The target was the RNA polymerase sigma-70 region 2 domain-containing protein from Thermotoga.

Target sequence: MPDHIRRKLENTKDEDLSIDLLFQKYEPDLKKKAGHFFKKFGYKFISYEDLYQTICYLFCYAHKLWDKDKGEFEPYFRCIVNRKMNDIVAGKTPPRCCDYPFNVLKPEYLKEPCYPEDLDDEKIEN

Starting minibinder: MIIFSLKKVVEAGEKFGKKEVLYEQAREKGSPISLNELREMLSKEAGRNVSLPEIFSSIKSVQ

All structures and binding outcomes here were computed predictions, and none was tested in the lab.

## Design 1: M1K and I3V

The first design made two edits in the binder's N-terminal loop, M1K and I3V, and predicted affinity rose. K1 kept the backbone-to-backbone hydrogen bond that M1 had made with target N103, a bond that needs no particular side chain. I3 had only grazed target Y100, P101 and N103, whereas the smaller V3 settled against target P116. That nonpolar contact may have helped, though the edits were not tested separately. Both were carried forward, making this the parent sequence.

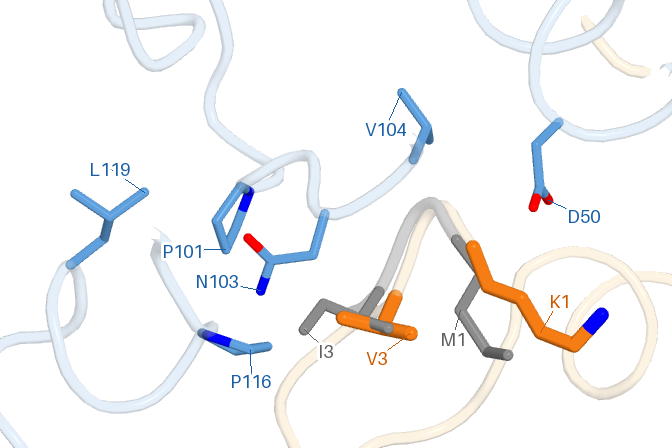
M1K and I3V, with old side chains in gray, new ones in orange and target residues, including N103 and P116, in blue. These views use one predicted model apiece and draw its polar contacts as dashes; the text goes by what most predictions agree on, which may be fewer bonds.

## Design 2: K1M and I2K

Pairing K1M with I2K in the same loop made predicted binding much weaker. The binder could no longer be placed reliably on the target. In the parent sequence, I2 had rested against target Q53, Y100 and F102, a partly aromatic setting that would probably suit a charged lysine poorly. Since K1M only restored the starting residue, I2K was the likelier cause, although it was never tried alone. Neither edit was kept.

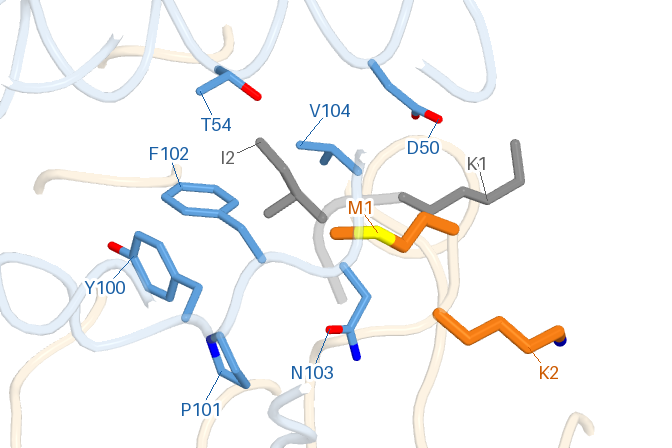
K1M and I2K laid onto the parent sequence's pose, near target Y100, F102 and N103.

## Design 3: Q63L

With Q63L, at the tip of the binder's C-terminal loop, predicted affinity rose sharply. Q63 had touched target C97 and hydrogen-bonded to its backbone. L63 instead lay against Y57, C60, Y61 and K64 on a target helix. Tyrosine rings, a cysteine and the carbon stem of a lysine offer plenty of nonpolar surface, which plausibly explained the preference for leucine.

The binder also shifted, and the backbone of its V62 gained a hydrogen bond to target Y57. The improvement came even though binder V3, L6 and F56 lost their respective contacts with target P116, I124 and Y100. Q63L joined the parent sequence.

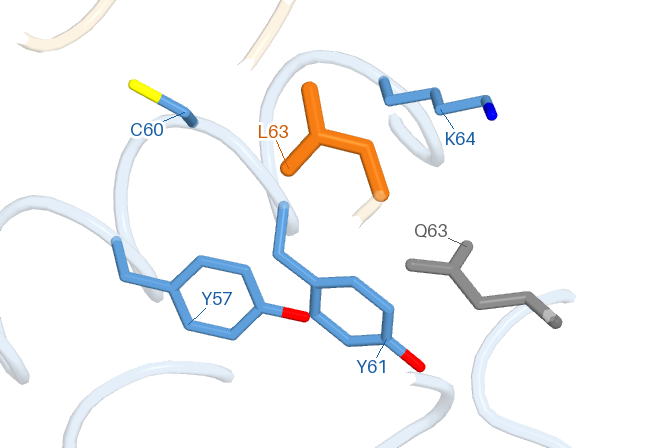
Q63L beside target Y57, C60, Y61 and K64, with the old binder laid onto the new pose.

## Design 4: N36Y and F56W

This design combined N36Y in the binder's third helix with F56W in its fourth, and predicted affinity fell steeply. No dependable bound structure emerged. N36 had hydrogen-bonded to target E49 and Q53, while F56 had pressed against target Y57 and C60. Both replacements were bulkier and could have crowded the interface, but the damage could not be assigned to either one. The parent sequence stayed as it was.

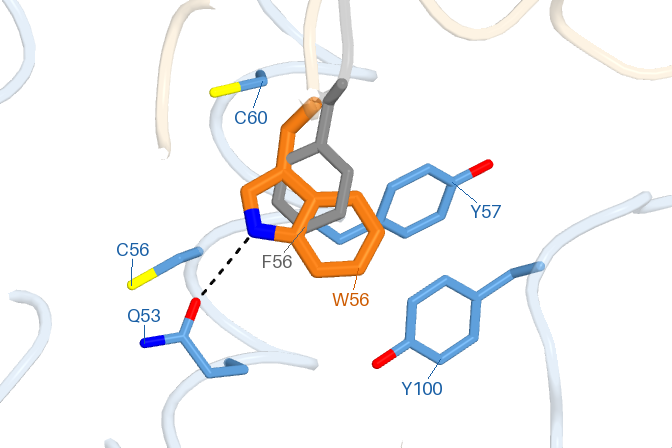
F56W with target Q53, C56, Y57, C60 and Y100.

## Design 5: L63A

Trimming the binder's last residue with L63A left predicted binding far weaker. Where leucine had reached target Y57, C60, Y61 and K64, alanine made no lasting contact, and the hydrogen bond from the binder's V62 backbone to target Y57 disappeared too. Being nonpolar was apparently not enough without the length to reach the patch. L63 was retained.

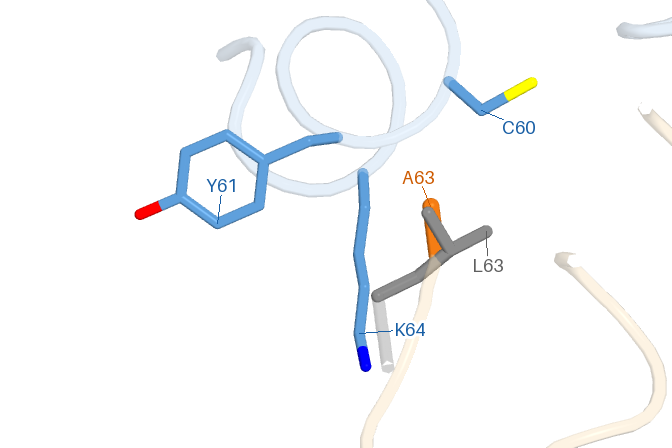
L63A near target C60, Y61 and K64, with the old binder laid onto the new pose.

## Design 6: F56P

F56P, in the binder's fourth helix, caused a large drop in predicted affinity and was discarded. The binder had no convincing position on the target. The edit removed the aromatic ring that had covered target Y57 and C60. Proline also lacks the backbone hydrogen that helps hold a helix together, so it may have cost both surface contact and local structure.

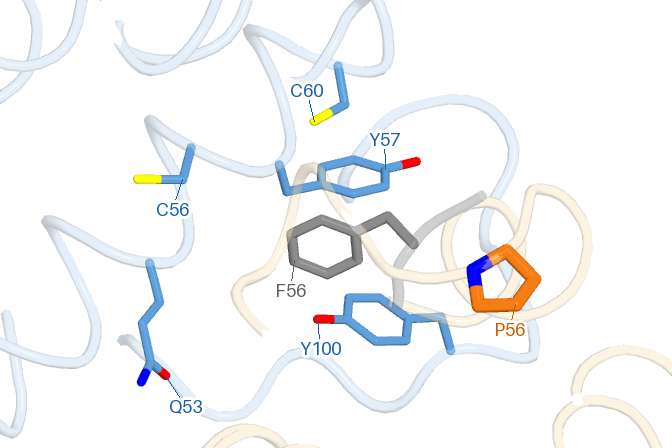
F56P superimposed on the parent sequence's pose, near target C56, Y57 and C60.

## Design 7: L63D

Predicted binding was much weaker when L63D put an acid at the binder's C-terminus. D63 made a backbone hydrogen bond to target Y61 but reproduced none of leucine's packing. Elsewhere, binder F56 picked up a contact with target C56, and binder K8 lost a salt bridge with target D99. Aspartate branches much as leucine does, but its charge favors water, which probably made it a poor match for the nonpolar patch. The edit was dropped.

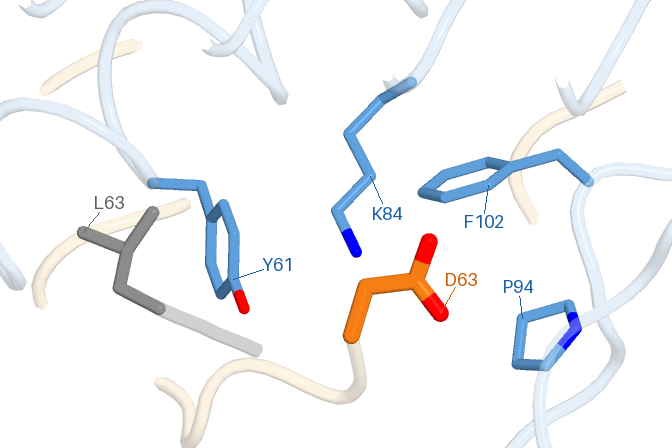
L63D with target Y61, K84, P94 and F102, the old binder laid onto the new pose.

## Design 8: F56M

F56M swapped the ring in the binder's fourth helix for a flexible nonpolar chain, and predicted affinity fell a long way. M56 still touched target Y57 and C60, but the binder moved. The backbones of its M56 and I59 formed hydrogen bonds to target K64, while its L63 came away from target Y57 and C60 and its V62 lost the bond to target Y57.

Phenylalanine's flat ring may therefore have helped hold the binder where its tail could pack well. An edit can preserve a residue's own partners and still cost contacts elsewhere. The parent sequence kept F56.

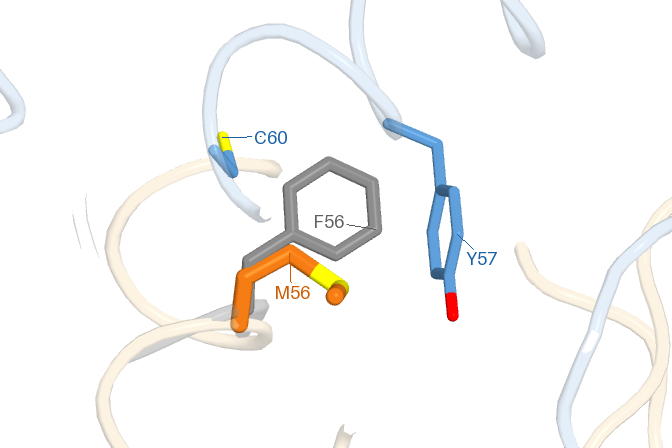
F56M next to target Y57 and C60, with the old binder laid onto the new pose.

## Design 9: P53S

P53S, near the start of the binder's fourth helix, weakened predicted binding greatly. The structure of the complex became uncertain. P53 had sat against target I19, F23 and C60, a distinctly hydrophobic cluster. A small, polar serine would be expected to cover that surface poorly, and the edit was not kept.

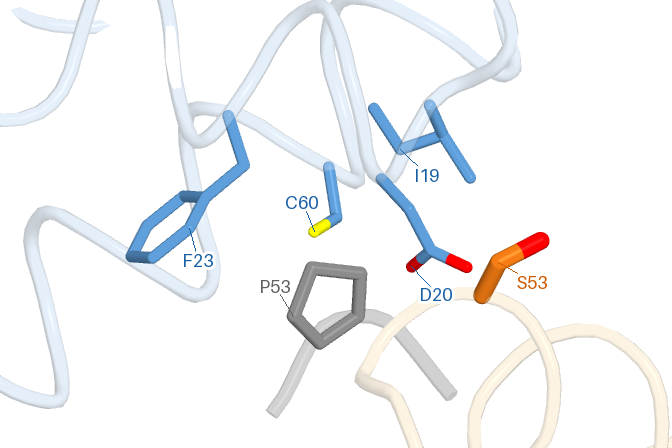
P53S with target I19, D20, F23 and C60.

## Design 10: L35T and P53M

Together, L35T in the binder's third helix and P53M in its fourth lowered predicted affinity sharply. T35 kept leucine's contact with target Q53 and added a hydrogen bond to it. M53 touched target I19 and F23 but, unlike the proline, missed C60.

The binder also changed position. Its F56 gained a contact with target C56 and its I59 backbone bonded to target K64, but its V62 lost the bond to target Y57 and its L63 left target Y57 and C60. The tail had loosened in the same way with F56M, which suggested a shared reason for the decline. This design alone could not show which edit was responsible, and the pair was set aside.

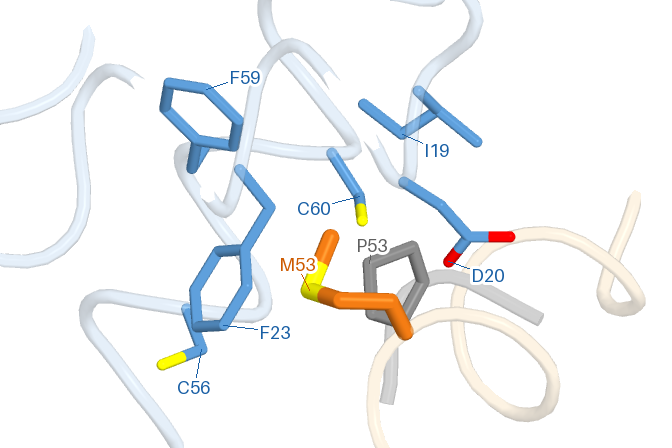
P53M among target I19, F23, C56 and C60.

## Design 11: L35Y

Predicted binding became far weaker with L35Y in the binder's third helix. No trustworthy placement was found, so the tyrosine's contacts were unknown. L35 had leaned on target Q53, which was also a hydrogen-bond partner of the binder's neighboring N36. A large, rigid ring may have been hard to fit into that arrangement. Leucine stayed.

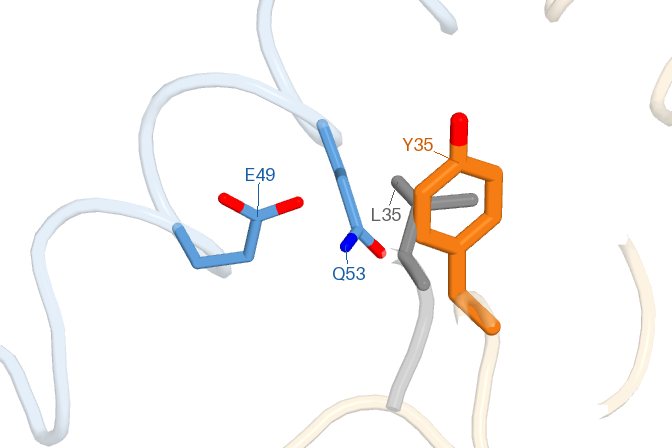
L35Y beside target E49 and Q53.

## Design 12: F56N

F56N brought a small amide into the binder's fourth helix, and predicted affinity dropped heavily. The binder lacked a well-defined bound position. Asparagine is shorter and much more polar than phenylalanine, so it probably could not replace the broad nonpolar face presented to target Y57 and C60. The parent sequence was unchanged.

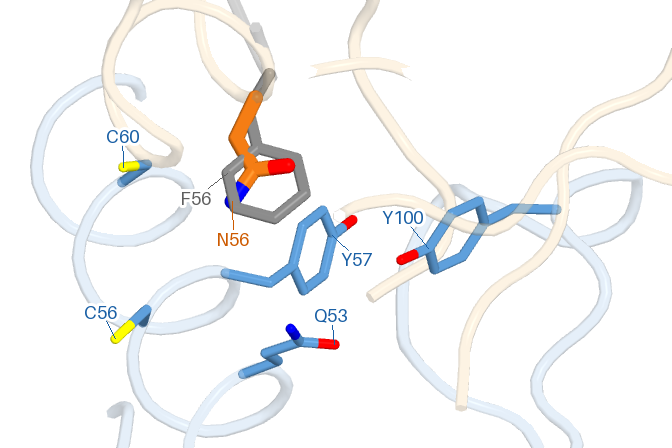
F56N laid onto the parent sequence's pose, with target C56, Y57 and C60.

## Design 13: L35P

The edit L35P also gave much weaker predicted binding. P35 still touched target Q53, but contacts changed around it. Binder S51, L52 and E54 gained contacts with target F23, Y52 and D20, respectively. Meanwhile, binder K1 lost its backbone hydrogen bond to target D50, binder N36 lost its bond to target Q53, and binder P53 separated from target I19. Proline may have distorted the third helix enough to trade useful interactions for poorer ones. It was not carried forward.

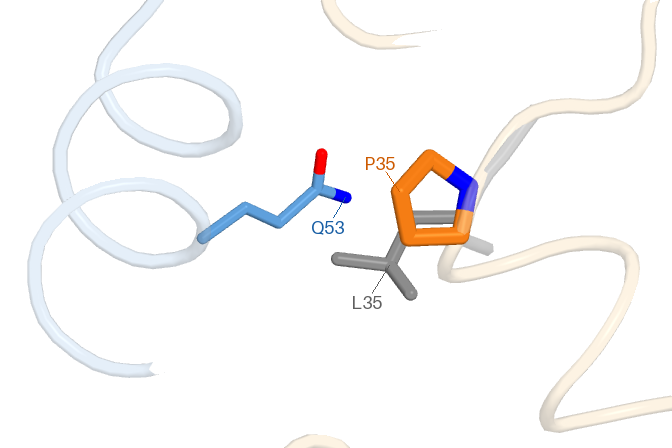
L35P next to target Q53, with the old binder laid onto the new pose.

## Design 14: N36S

After N36S, in the binder's third helix, predicted affinity was about the same. S36 hydrogen-bonded to target E49 and Q53, just as N36 had. Serine's hydroxyl, like asparagine's amide, can both donate and accept hydrogen bonds, which seemed sufficient for this polar part of the target. With no clear gain, the parent sequence kept N36.

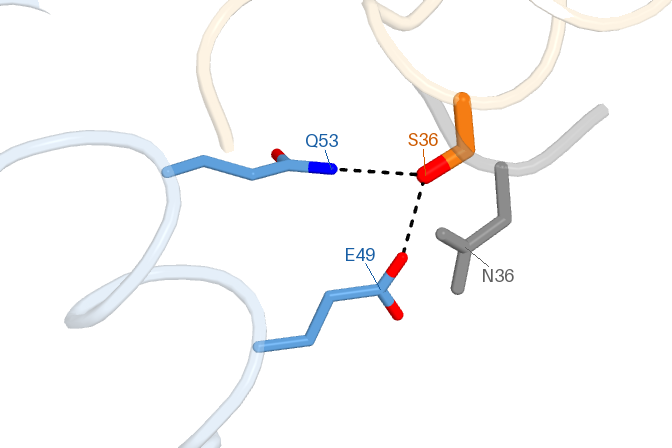
N36S with target E49 and Q53.

## Design 15: P53F

Placing an aromatic ring in the binder's fourth helix with P53F sent predicted affinity far down. The complex could not be modelled with confidence. Phenylalanine was hydrophobic enough for proline's old partners, target I19, F23 and C60, so shape was the more likely problem: its broad, stiff ring may not have fitted among them. The edit was discarded.

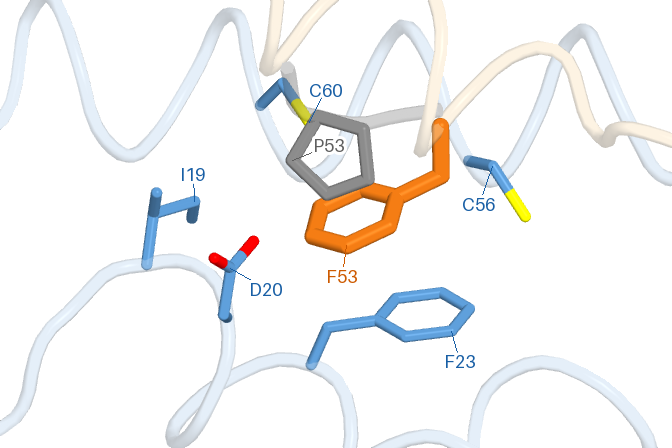
P53F near target I19, F23, C56 and C60.

## Design 16: F56V

F56V, in the same binder helix, made predicted binding much weaker, and no reliable bound arrangement was found. Valine is nonpolar, but it is short and branches next to the backbone, which helices tend to disfavor. It probably could not span target Y57 and C60 as the ring had. Alongside the proline, methionine and asparagine designs, this pointed to a need for phenylalanine's shape as well as its hydrophobicity. F56 remained.

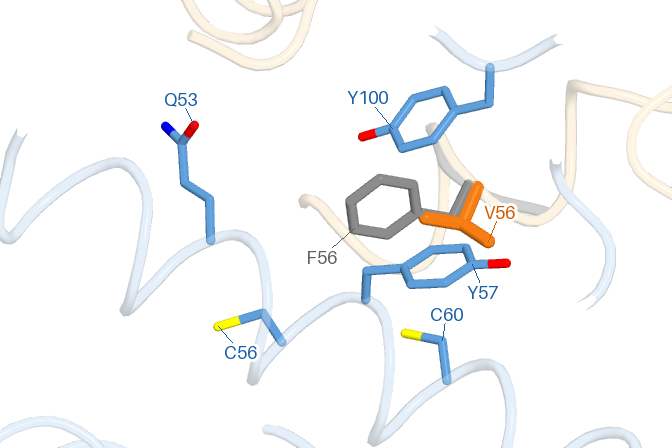
F56V superimposed on the parent sequence's pose, beside target C56, Y57 and C60.

## Design 17: P53M

When P53M was made on its own, predicted affinity rose. M53 kept proline's contacts with target I19, F23 and C60 and also reached C56. Binder F56 gained a contact with target C56 too, while binder K8 lost one with target D99. Methionine's flexible, nonpolar chain could plausibly follow a surface that serine covered poorly and phenylalanine fitted badly.

P53M entered the parent sequence. Design 10 differed from this one only by L35T, so the threonine was implicated in that earlier decline, at least in the company of M53.

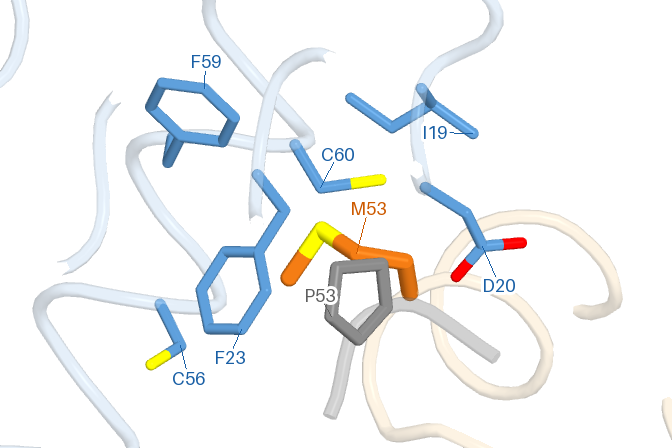
P53M with target I19, F23, C56, F59 and C60.

## Design 18: K19M

K19M, in the binder's second helix, produced a steep fall in predicted affinity. The binder's position on the target became uncertain, although K19 had made no consistent contact with it. The interface contacts did not explain this result, and the edit was not kept.

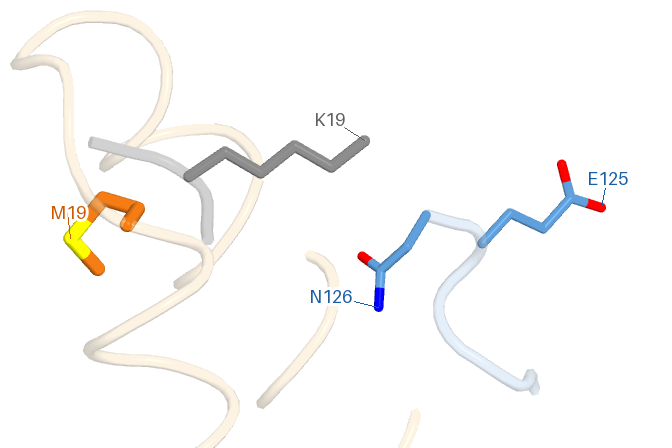
K19M laid onto the parent sequence's pose, with target E125 and N126.

## What the predictions favored

Design 17 was the best overall. It carried M1K, I3V, P53M and Q63L, and its predicted binding was far stronger than that of the starting minibinder, with a confidently modelled interface.

Final sequence: KIVFSLKKVVEAGEKFGKKEVLYEQAREKGSPISLNELREMLSKEAGRNVSLMEIFSSIKSVL

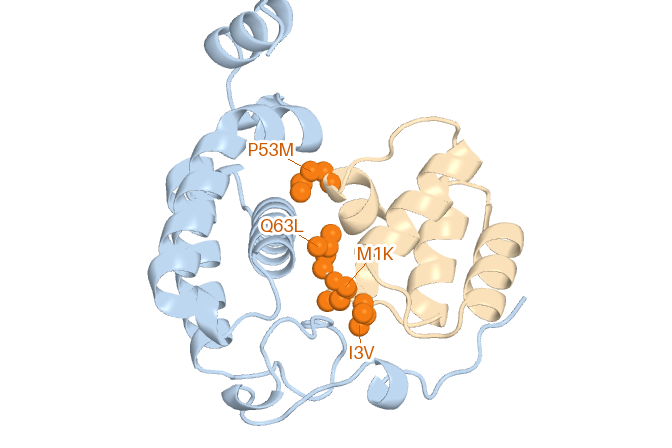
The final complex, with the target in pale blue, the binder in pale orange and the side chains that differ from the start as orange spheres.

Above all, the predictions favored well-fitted nonpolar side chains against the target's helices. Binder position 53 did best with a flexible methionine against target I19, F23, C56 and C60. Position 56 favored phenylalanine across target C56, Y57 and C60. Position 63 favored leucine, long enough to reach target Y57, C60, Y61 and K64, with the binder's adjacent V62 backbone bonded to target Y57.

On the more polar side of the site, the predictions favored leucine at binder position 35 against target Q53, and a small hydrogen-bonding residue, asparagine or serine, at 36 for target E49 and Q53. In the best design, the binder's N-terminal loop added backbone bonds from K1 to target D50 and N103, with I2 against target Q53 and V3 against target P116.

The binder edits to avoid, by these predictions, were polar or undersized residues at 53, 56 and 63, aromatic rings at 35 and 53, proline at 35 and 56, and methionine at 19 and 56. Lysine at 2 and threonine at 35 also looked unfavorable, though each appeared only alongside another edit. New hydrogen bonds did not rescue predicted binding in any design that pulled the binder's tail away from target Y57 and C60.